Interviewer: The target is the flagellar protein FliT from Aeromonadaceae: MPSHQTENATTQEDIIASYQSLLASSIRMLHKAQDEDWVSLIDEESSYVAQVERLTRLESGIVLEPAQVVRKAELLAQILVQDREIRERLAQRKAELSRLIGQSQRQRQLNRAYSSSSNTP

The starting nanobody, numbered sequentially like the target, is: QVQLQESGGGLVQAGGSLRLSCTVSGRISDLGSMGWFRQAAGKGREFVAAMLWIDGRTYHTDSVKGRFTISKDSAKNTMYLQMNSLKPEDTAVYYCAHFGSLRISDAEGDVDNWGQGTQVTVSS

Predicted starting complex, target first:
């Protein structure tokens, strides 16, 4: 009975679909960075991080068939291109904020969150 | 279930070099990152450097740029921090950190797993 083969193929397609979803999310993040919509970018990044964690668990112990390995590699390469561009734009934004001295409200938000966790280390 | 263990700390003269190691128990995701933070006495933990695990891209804080190099040995599941031209202000406890996502975070709060830390002391 080939039901196990069907289940394995379905699981591999779920993994590929998850990479497709991550790519779509990374493209949306780049658009938000291009539009300087930093609040929306940060919100999408939080969702993106959760998706990566879920995908890591889904992939655990799974060996992809050769065709799916190629599909994954193509998707991952595209995701990494988006990530590099997003990161470069974020680094430029951080440098700009540092020069603008007096962004006290944003600094207070960071200090409040950081003080809650960092005063314990 | 990633567990981290640092080694290689110690006392060194200003201008000297030191290499830290972080051995990883468990699997690092294709989209994960590894990094180093440090904490000087009386201060919070600050980001030092990180590496996207799959392709080896690196990121570092400005104060260590050109002096510190992050690297890995994938076969040994080990990350390194080569610290050159050490200054007294580099004195701190250095922590290995793991981020479970593609994005490298500078924020301490986004770290998923920490090592125990290793002391680096740079005498003048």
């Amino acid at each position: 009975m080939p039901s196990h083969q069907t289940e394995n193929a379905t699981t591999q397609e779920d993994i590929i679909a998850s990479y497709q979803s991550l790519l779509a999310s990374s493209i949306r993040m780049l658009h938000k960075a291009q539009d300087e919509d930093w609040v929306s970018l940060i919100d999408e990044e939080s969702s993106y991080v959760a998706q990566v964690e879920r995908l890591t668990r889904l992939e655990s112990g799974i060996v992809l068939e050769p065709a799916q390995v190629v599909r994954k590699a193509e998707l991952l390469a595209q995701i990494l291109v988006q990530d590099r561009e997003i990161r470069e734009r974020l680094a430029q934004r951080k440098a700009e904020l540092s020069r603008l001295i007096g962004q006290s409200q944003r600094q207070r938000q960071l200090n409040r969150a950081y003080s809650s966790s960092s005063n314990t280390p | 279930q990633v567990q981290l263990q640092e080694s290689g700390g110690g006392l060194v003269q200003a201008g000297g070099s030191l290499r830290l190691s972080c051995t990883v128990s468990g699997r690092i995701s294709d989209l994960g990152s590894m990094g180093w933070f440090r904490q000087a006495a009386g201060k919070g933990r600050e980001f030092v450097a990180a590496m996207l695990w799959i392709d080896g891209r690196t990121y570092h804080t400005d104060s260590v740029k050109g002096r510190f190099t992050i690297s890995k040995d994938s076969a040994k599941n080990t990350m390194y921090l080569q610290m050159n031209s050490l200054k007294p202000e580099d004195t701190a406890v250095y922590y290995c950190a793991h981020f479970g996502s593609l994005r490298i975070s500078d924020a301490e709060g986004d770290v998923d797993n920490w090592g125990q830390g290793t002391q680096v002391t740079v005498s003048s």

Designer: All structures and binding effects discussed here are computed predictions, not laboratory measurements.

Interviewer: What does D112N do in the binder's CDR3?

Designer: It is expected to hurt. D112 lies near the target's E53, so a neutral amide would remove a possible repulsion, yet the mutant has no reliable placement. The contacts don't explain the loss.

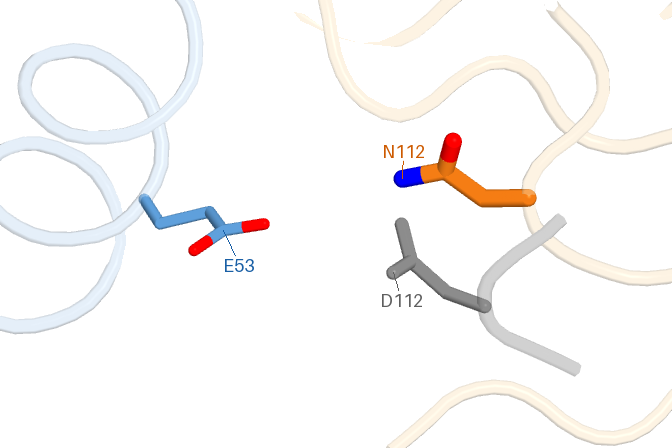
D112N beside target E53, with the old side chain gray, the new one orange and target residues blue. Dashes in these pictures mark polar contacts in a single prediction; only those that persist from model to model count as bonds in the text.

Interviewer: And L31F, in CDR1?

Designer: Binding is predicted to weaken. L31 rests against target V52 and L76, while the mutant's position is uncertain. A rigid aromatic ring may be too bulky for that hydrophobic patch.

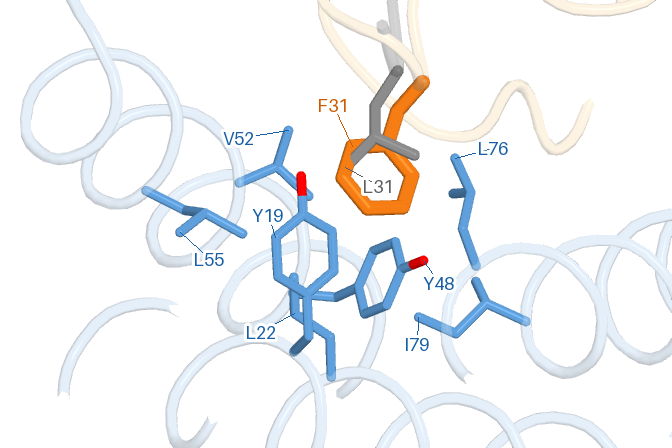
L31F among target residues including Y48, V52, L76 and I79.

Interviewer: How about S33T in the same loop?

Designer: This replacement is also expected to hurt. S33 has no lasting contact with the target, and the mutant cannot be placed with confidence, so the cost of the extra methyl group goes unexplained.

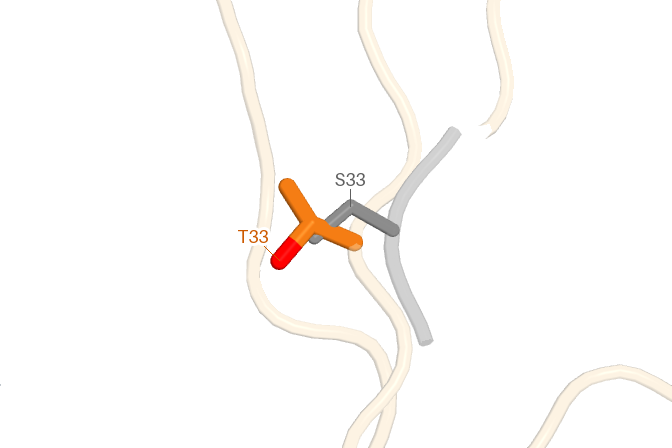
S33T, with no target residue near enough to draw.

Interviewer: What happens with Y59I in CDR2?

Designer: It is predicted to weaken binding. Y59 lies against target R87, and a flat ring plausibly suits arginine better than branched isoleucine does. The mutant gives no dependable arrangement to check that against.

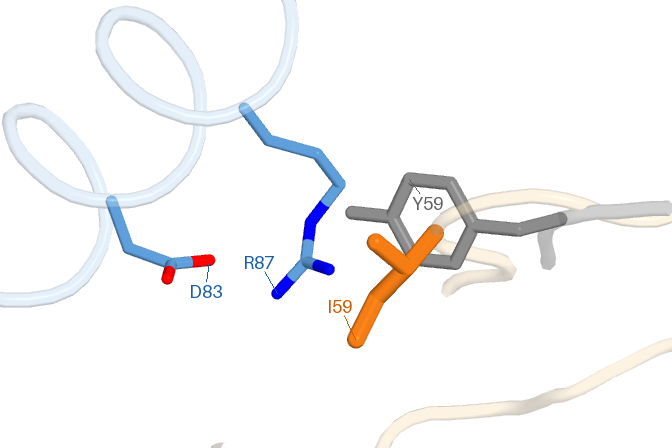
Y59I laid onto the parent's pose, near target D83 and R87.

Interviewer: And D106V in CDR3?

Designer: That is expected to help, and the mutant becomes the parent. D106 forms a salt bridge with target K94, whereas valine finds no steady partner. The binder shifts, bringing its D30 against target L76 and its R27 near the like charge of target K72, while its L102 leaves target L80. The gain may come from this repositioning.

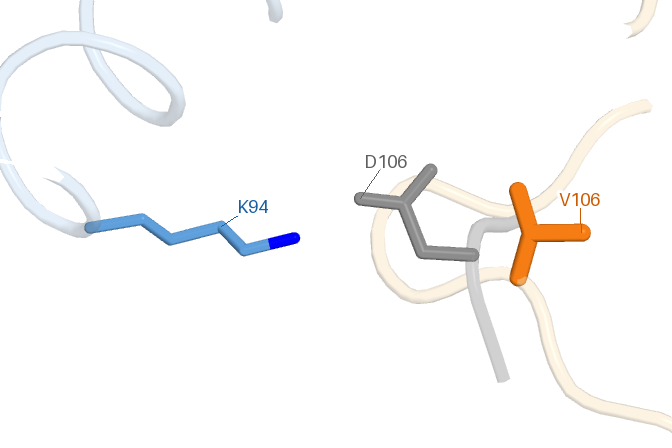
D106V with target K94.

Interviewer: What about D55I in CDR2?

Designer: Binding is predicted to weaken sharply. D55 only grazes target L80. Isoleucine might seem a natural neighbor for leucine, but the mutant finds no clear placement, and so slight a contact doesn't explain the loss.

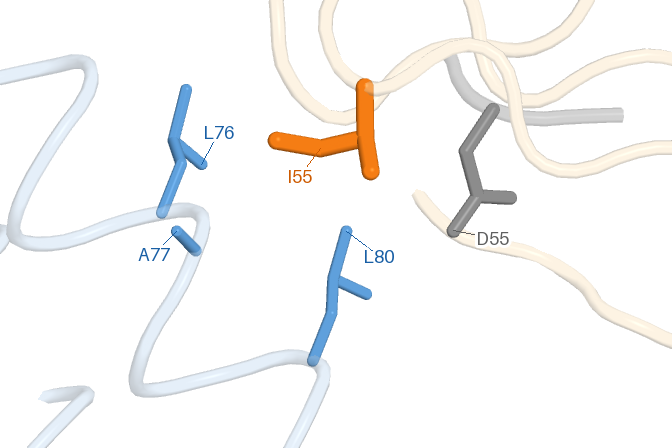
D55I near target L76, A77 and L80.

Interviewer: Suppose L31F is combined with R103F in CDR3.

Designer: The pair is expected to hurt badly. In the parent, L31 meets target V52 and L76, while R103 lies against target V49 and makes a backbone hydrogen bond to target R87. The mutant's pose is unresolved. Two new rings may disturb both patches, but their shares can't be separated here.

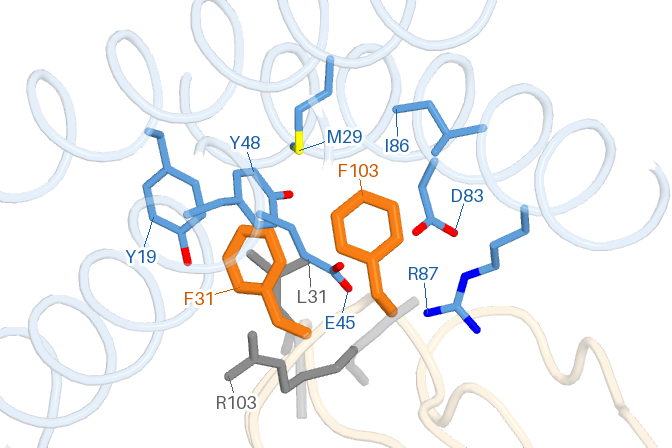
L31F and R103F with target residues including Y19, E45, Y48 and R87.

Interviewer: What does S101D do in CDR3?

Designer: It is predicted to weaken binding greatly. The small serine sits against target V52, and the mutant has no trustworthy pose. Pressing a carboxylate against a hydrophobic side chain is probably costly.

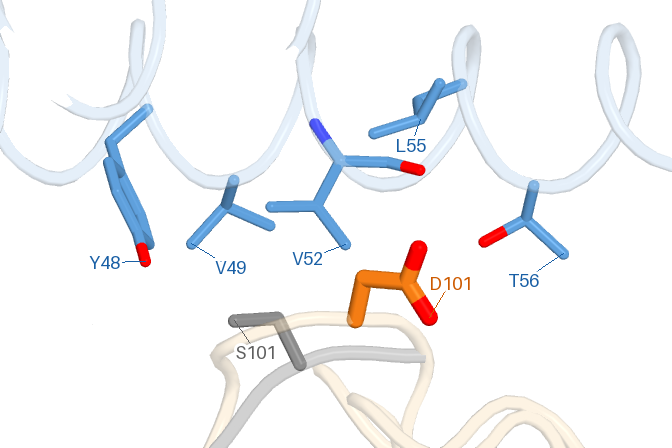
S101D laid onto the parent's pose, near target Y48, V49 and V52.

Interviewer: And D30Q in CDR1 with L102D in CDR3?

Designer: Together they are expected to hurt severely. D30 forms a salt bridge with target K72 and touches target L76, while L102 only brushes target R87 in this parent. The mutant cannot be positioned reliably. Losing the bridge, charging a hydrophobic position, or both could be responsible.

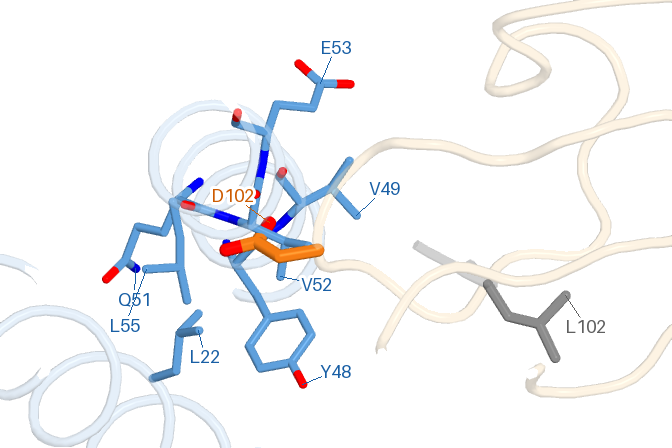
L102D laid onto the parent's pose, near target Y48, V49, V52 and E53.

Interviewer: How does I54S in CDR2 fare?

Designer: It is predicted to strengthen binding and is carried forward. Isoleucine lightly touches target L76 and L80, and serine keeps only the faint L80 contact. The binder shifts, putting its R57 near the like charge of target R87. A smaller side chain may let it settle better, though the contacts show no clear cause.

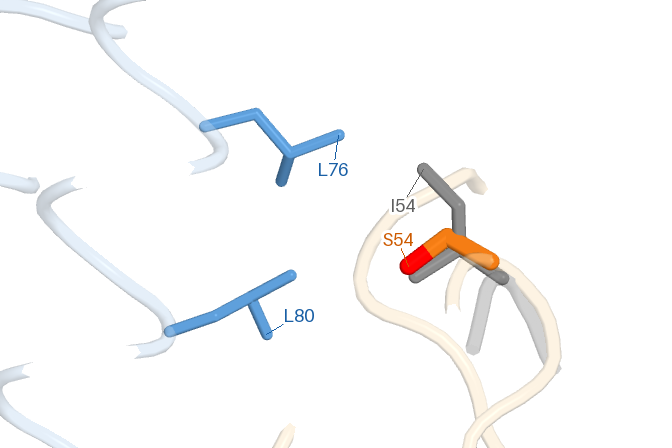
I54S beside target L76 and L80.

Interviewer: What about I104L, S105L and G109E together in CDR3?

Designer: They are expected to help, and all three join the parent. L104 keeps isoleucine's contacts with target L41, E45 and L90, including the backbone hydrogen bond to E45, and also reaches M29, I86 and R87. L105 settles against target L97 and I101, where serine merely skims I101. E109 brushes target R112, whereas glycine has no steady partner. Broader hydrophobic packing is a likely reason, but no single replacement can take the credit.

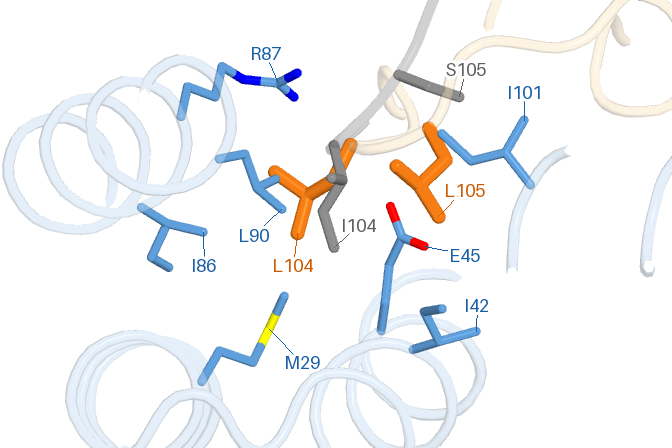
I104L and S105L with target residues including M29, E45, I86, L90 and I101.

Interviewer: And R57Y in CDR2?

Designer: Predicted binding is essentially unchanged, so the parent stays. R57 forms a salt bridge with target D83, hydrogen bonds to the backbone of target L80 and lies against target R84. Tyrosine gives up the polar bonds, keeps R84 and adds target E88, while binder D55 gains a salt bridge to R84. The exchanges seem to cancel.

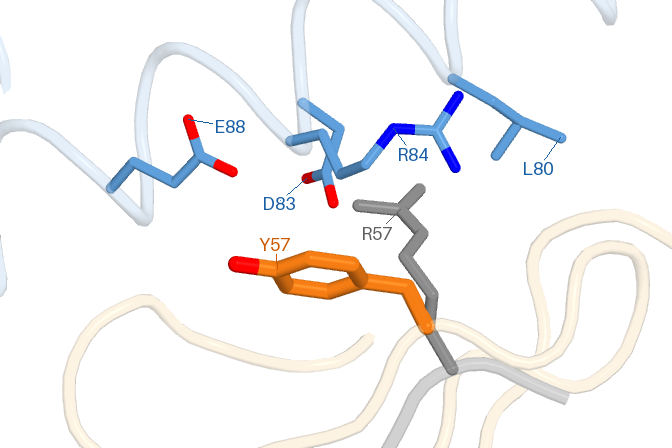
R57Y with target L80, D83, R84 and E88.

Interviewer: What if R57Y comes with V106N in CDR3?

Designer: This pair is predicted to strengthen binding, and both are kept. Y57 retains only arginine's contact with target R84, and N106 grazes target R87 where valine has no steady contact. Binder L31, L52 and L102 gain packing on target I79, D83 and M29, respectively. Binder S101 leaves target V49, and binder R103 loses its backbone bond to target R87. Since R57Y alone is neutral, V106N appears to make the difference, at least alongside tyrosine, perhaps by adjusting the fit elsewhere.

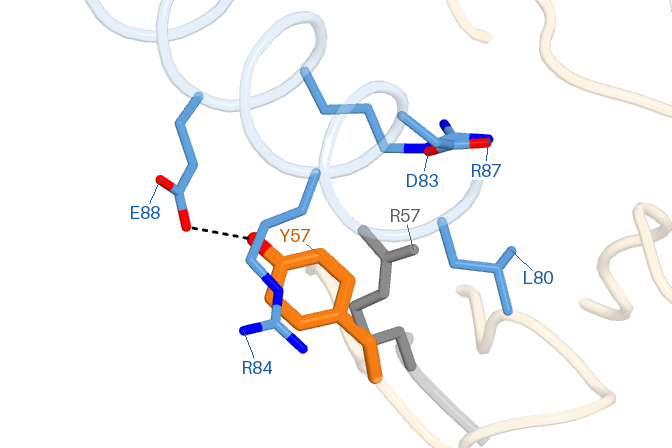
R57Y with target L80, D83, R84, R87 and E88.

Interviewer: What does R103F do by itself?

Designer: It is expected to hurt greatly. R103 now forms a salt bridge with target E45 and rests on target V49. Phenylalanine trades both for contact with target R87, and binder L31, L52 and L102 lose their packing on target I79, D83 and R87, respectively. The positive charge probably helps hold the loop in place.

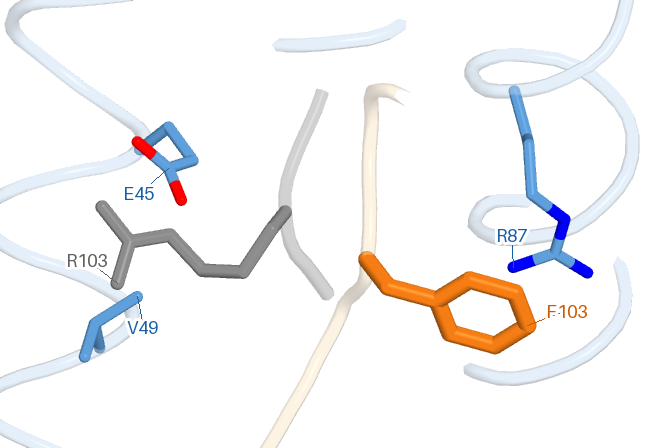
R103F with target E45, V49 and R87.

Interviewer: And D30S in CDR1?

Designer: Much weaker binding is predicted. Serine loses the salt bridge to target K72 and the packing on target L76, and just brushes target Y19. The bridge from binder R103 to target E45 disappears too. Aspartate's contacts apparently outweigh any repulsion from nearby target E59.

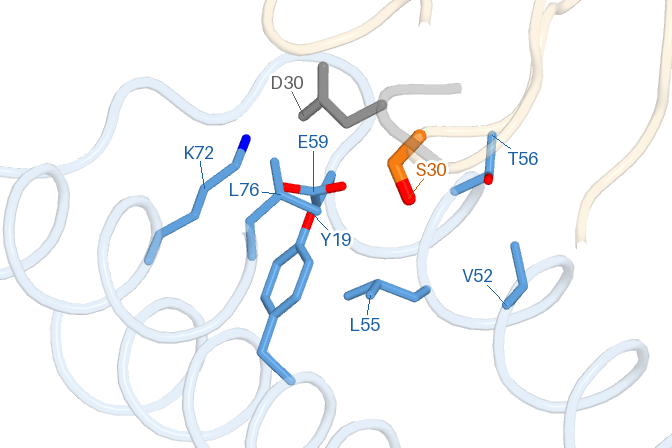
D30S with target residues including Y19, E59, K72 and L76.

Interviewer: How about S33E, S54I and R103F, one in each CDR?

Designer: The combination is expected to hurt substantially. Where S33 only grazes target R87, E33 forms a salt bridge with it, but also approaches the negative target D83. I54 regains a faint touch on target L76. F103 makes a backbone hydrogen bond to target R87 but loses target E45 and V49, and binder L31, L52 and D55 each lose packing. R103F alone is very damaging, so it may account for much of this.

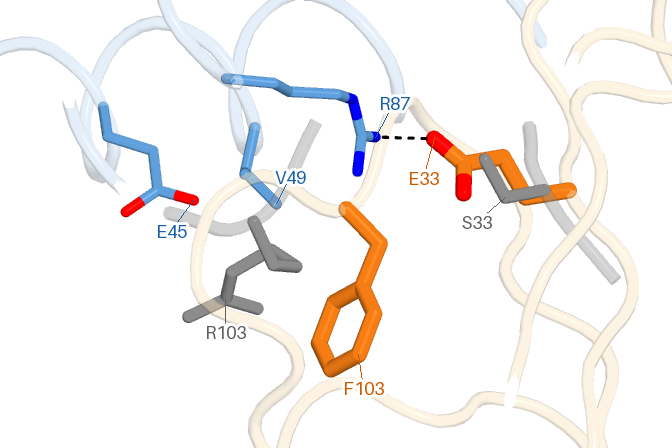
R103F and S33E with target E45, V49 and R87.

Interviewer: Which design comes out best overall?

Designer: The one carrying I54S, R57Y, I104L, S105L, D106N and G109E. It is predicted to bind far better than the start, with moderate confidence in the modelled interface. Its sequence is: QVQLQESGGGLVQAGGSLRLSCTVSGRISDLGSMGWFRQAAGKGREFVAAMLWSDGYTYHTDSVKGRFTISKDSAKNTMYLQMNSLKPEDTAVYYCAHFGSLRLLNAEEDVDNWGQGTQVTVSS

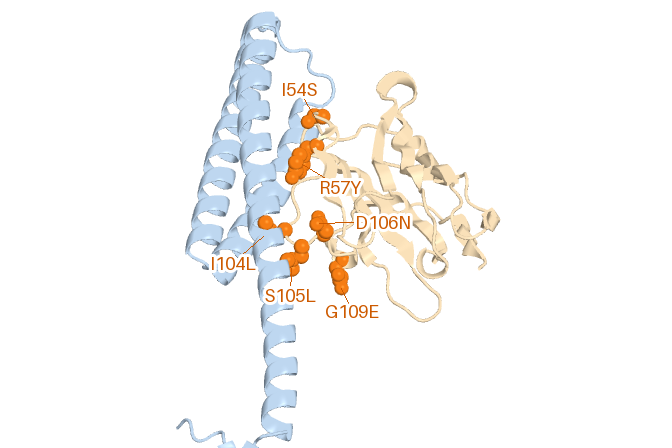
The whole final complex, with the target pale blue, the binder pale orange and side chains that differ from the start as orange spheres.

Interviewer: What does this target want from a binder?

Designer: The predictions favor aliphatic packing along its helices, supported by salt bridges. Binder L31 covers target V52, L76 and I79. Binder L102 meets target M29, Y48, D83, I86 and R87, and binder L104 rests on target L41, E45 and L90. An acid at binder position 30 pairs with target K72, and arginine at 103 pairs with target E45. Tyrosine at 59 both lies against target R87 and hydrogen bonds to it.

Elsewhere on the binder, they favor small serines at 54 and 101 and an uncharged residue at 106, while 57 accepts arginine or tyrosine. They disfavor phenylalanine at 31 or 103, aspartate at 101, threonine at 33 and isoleucine at 55 or 59. They also favor keeping the binder's D30 and D112, even though each sits near a negative charge on the target.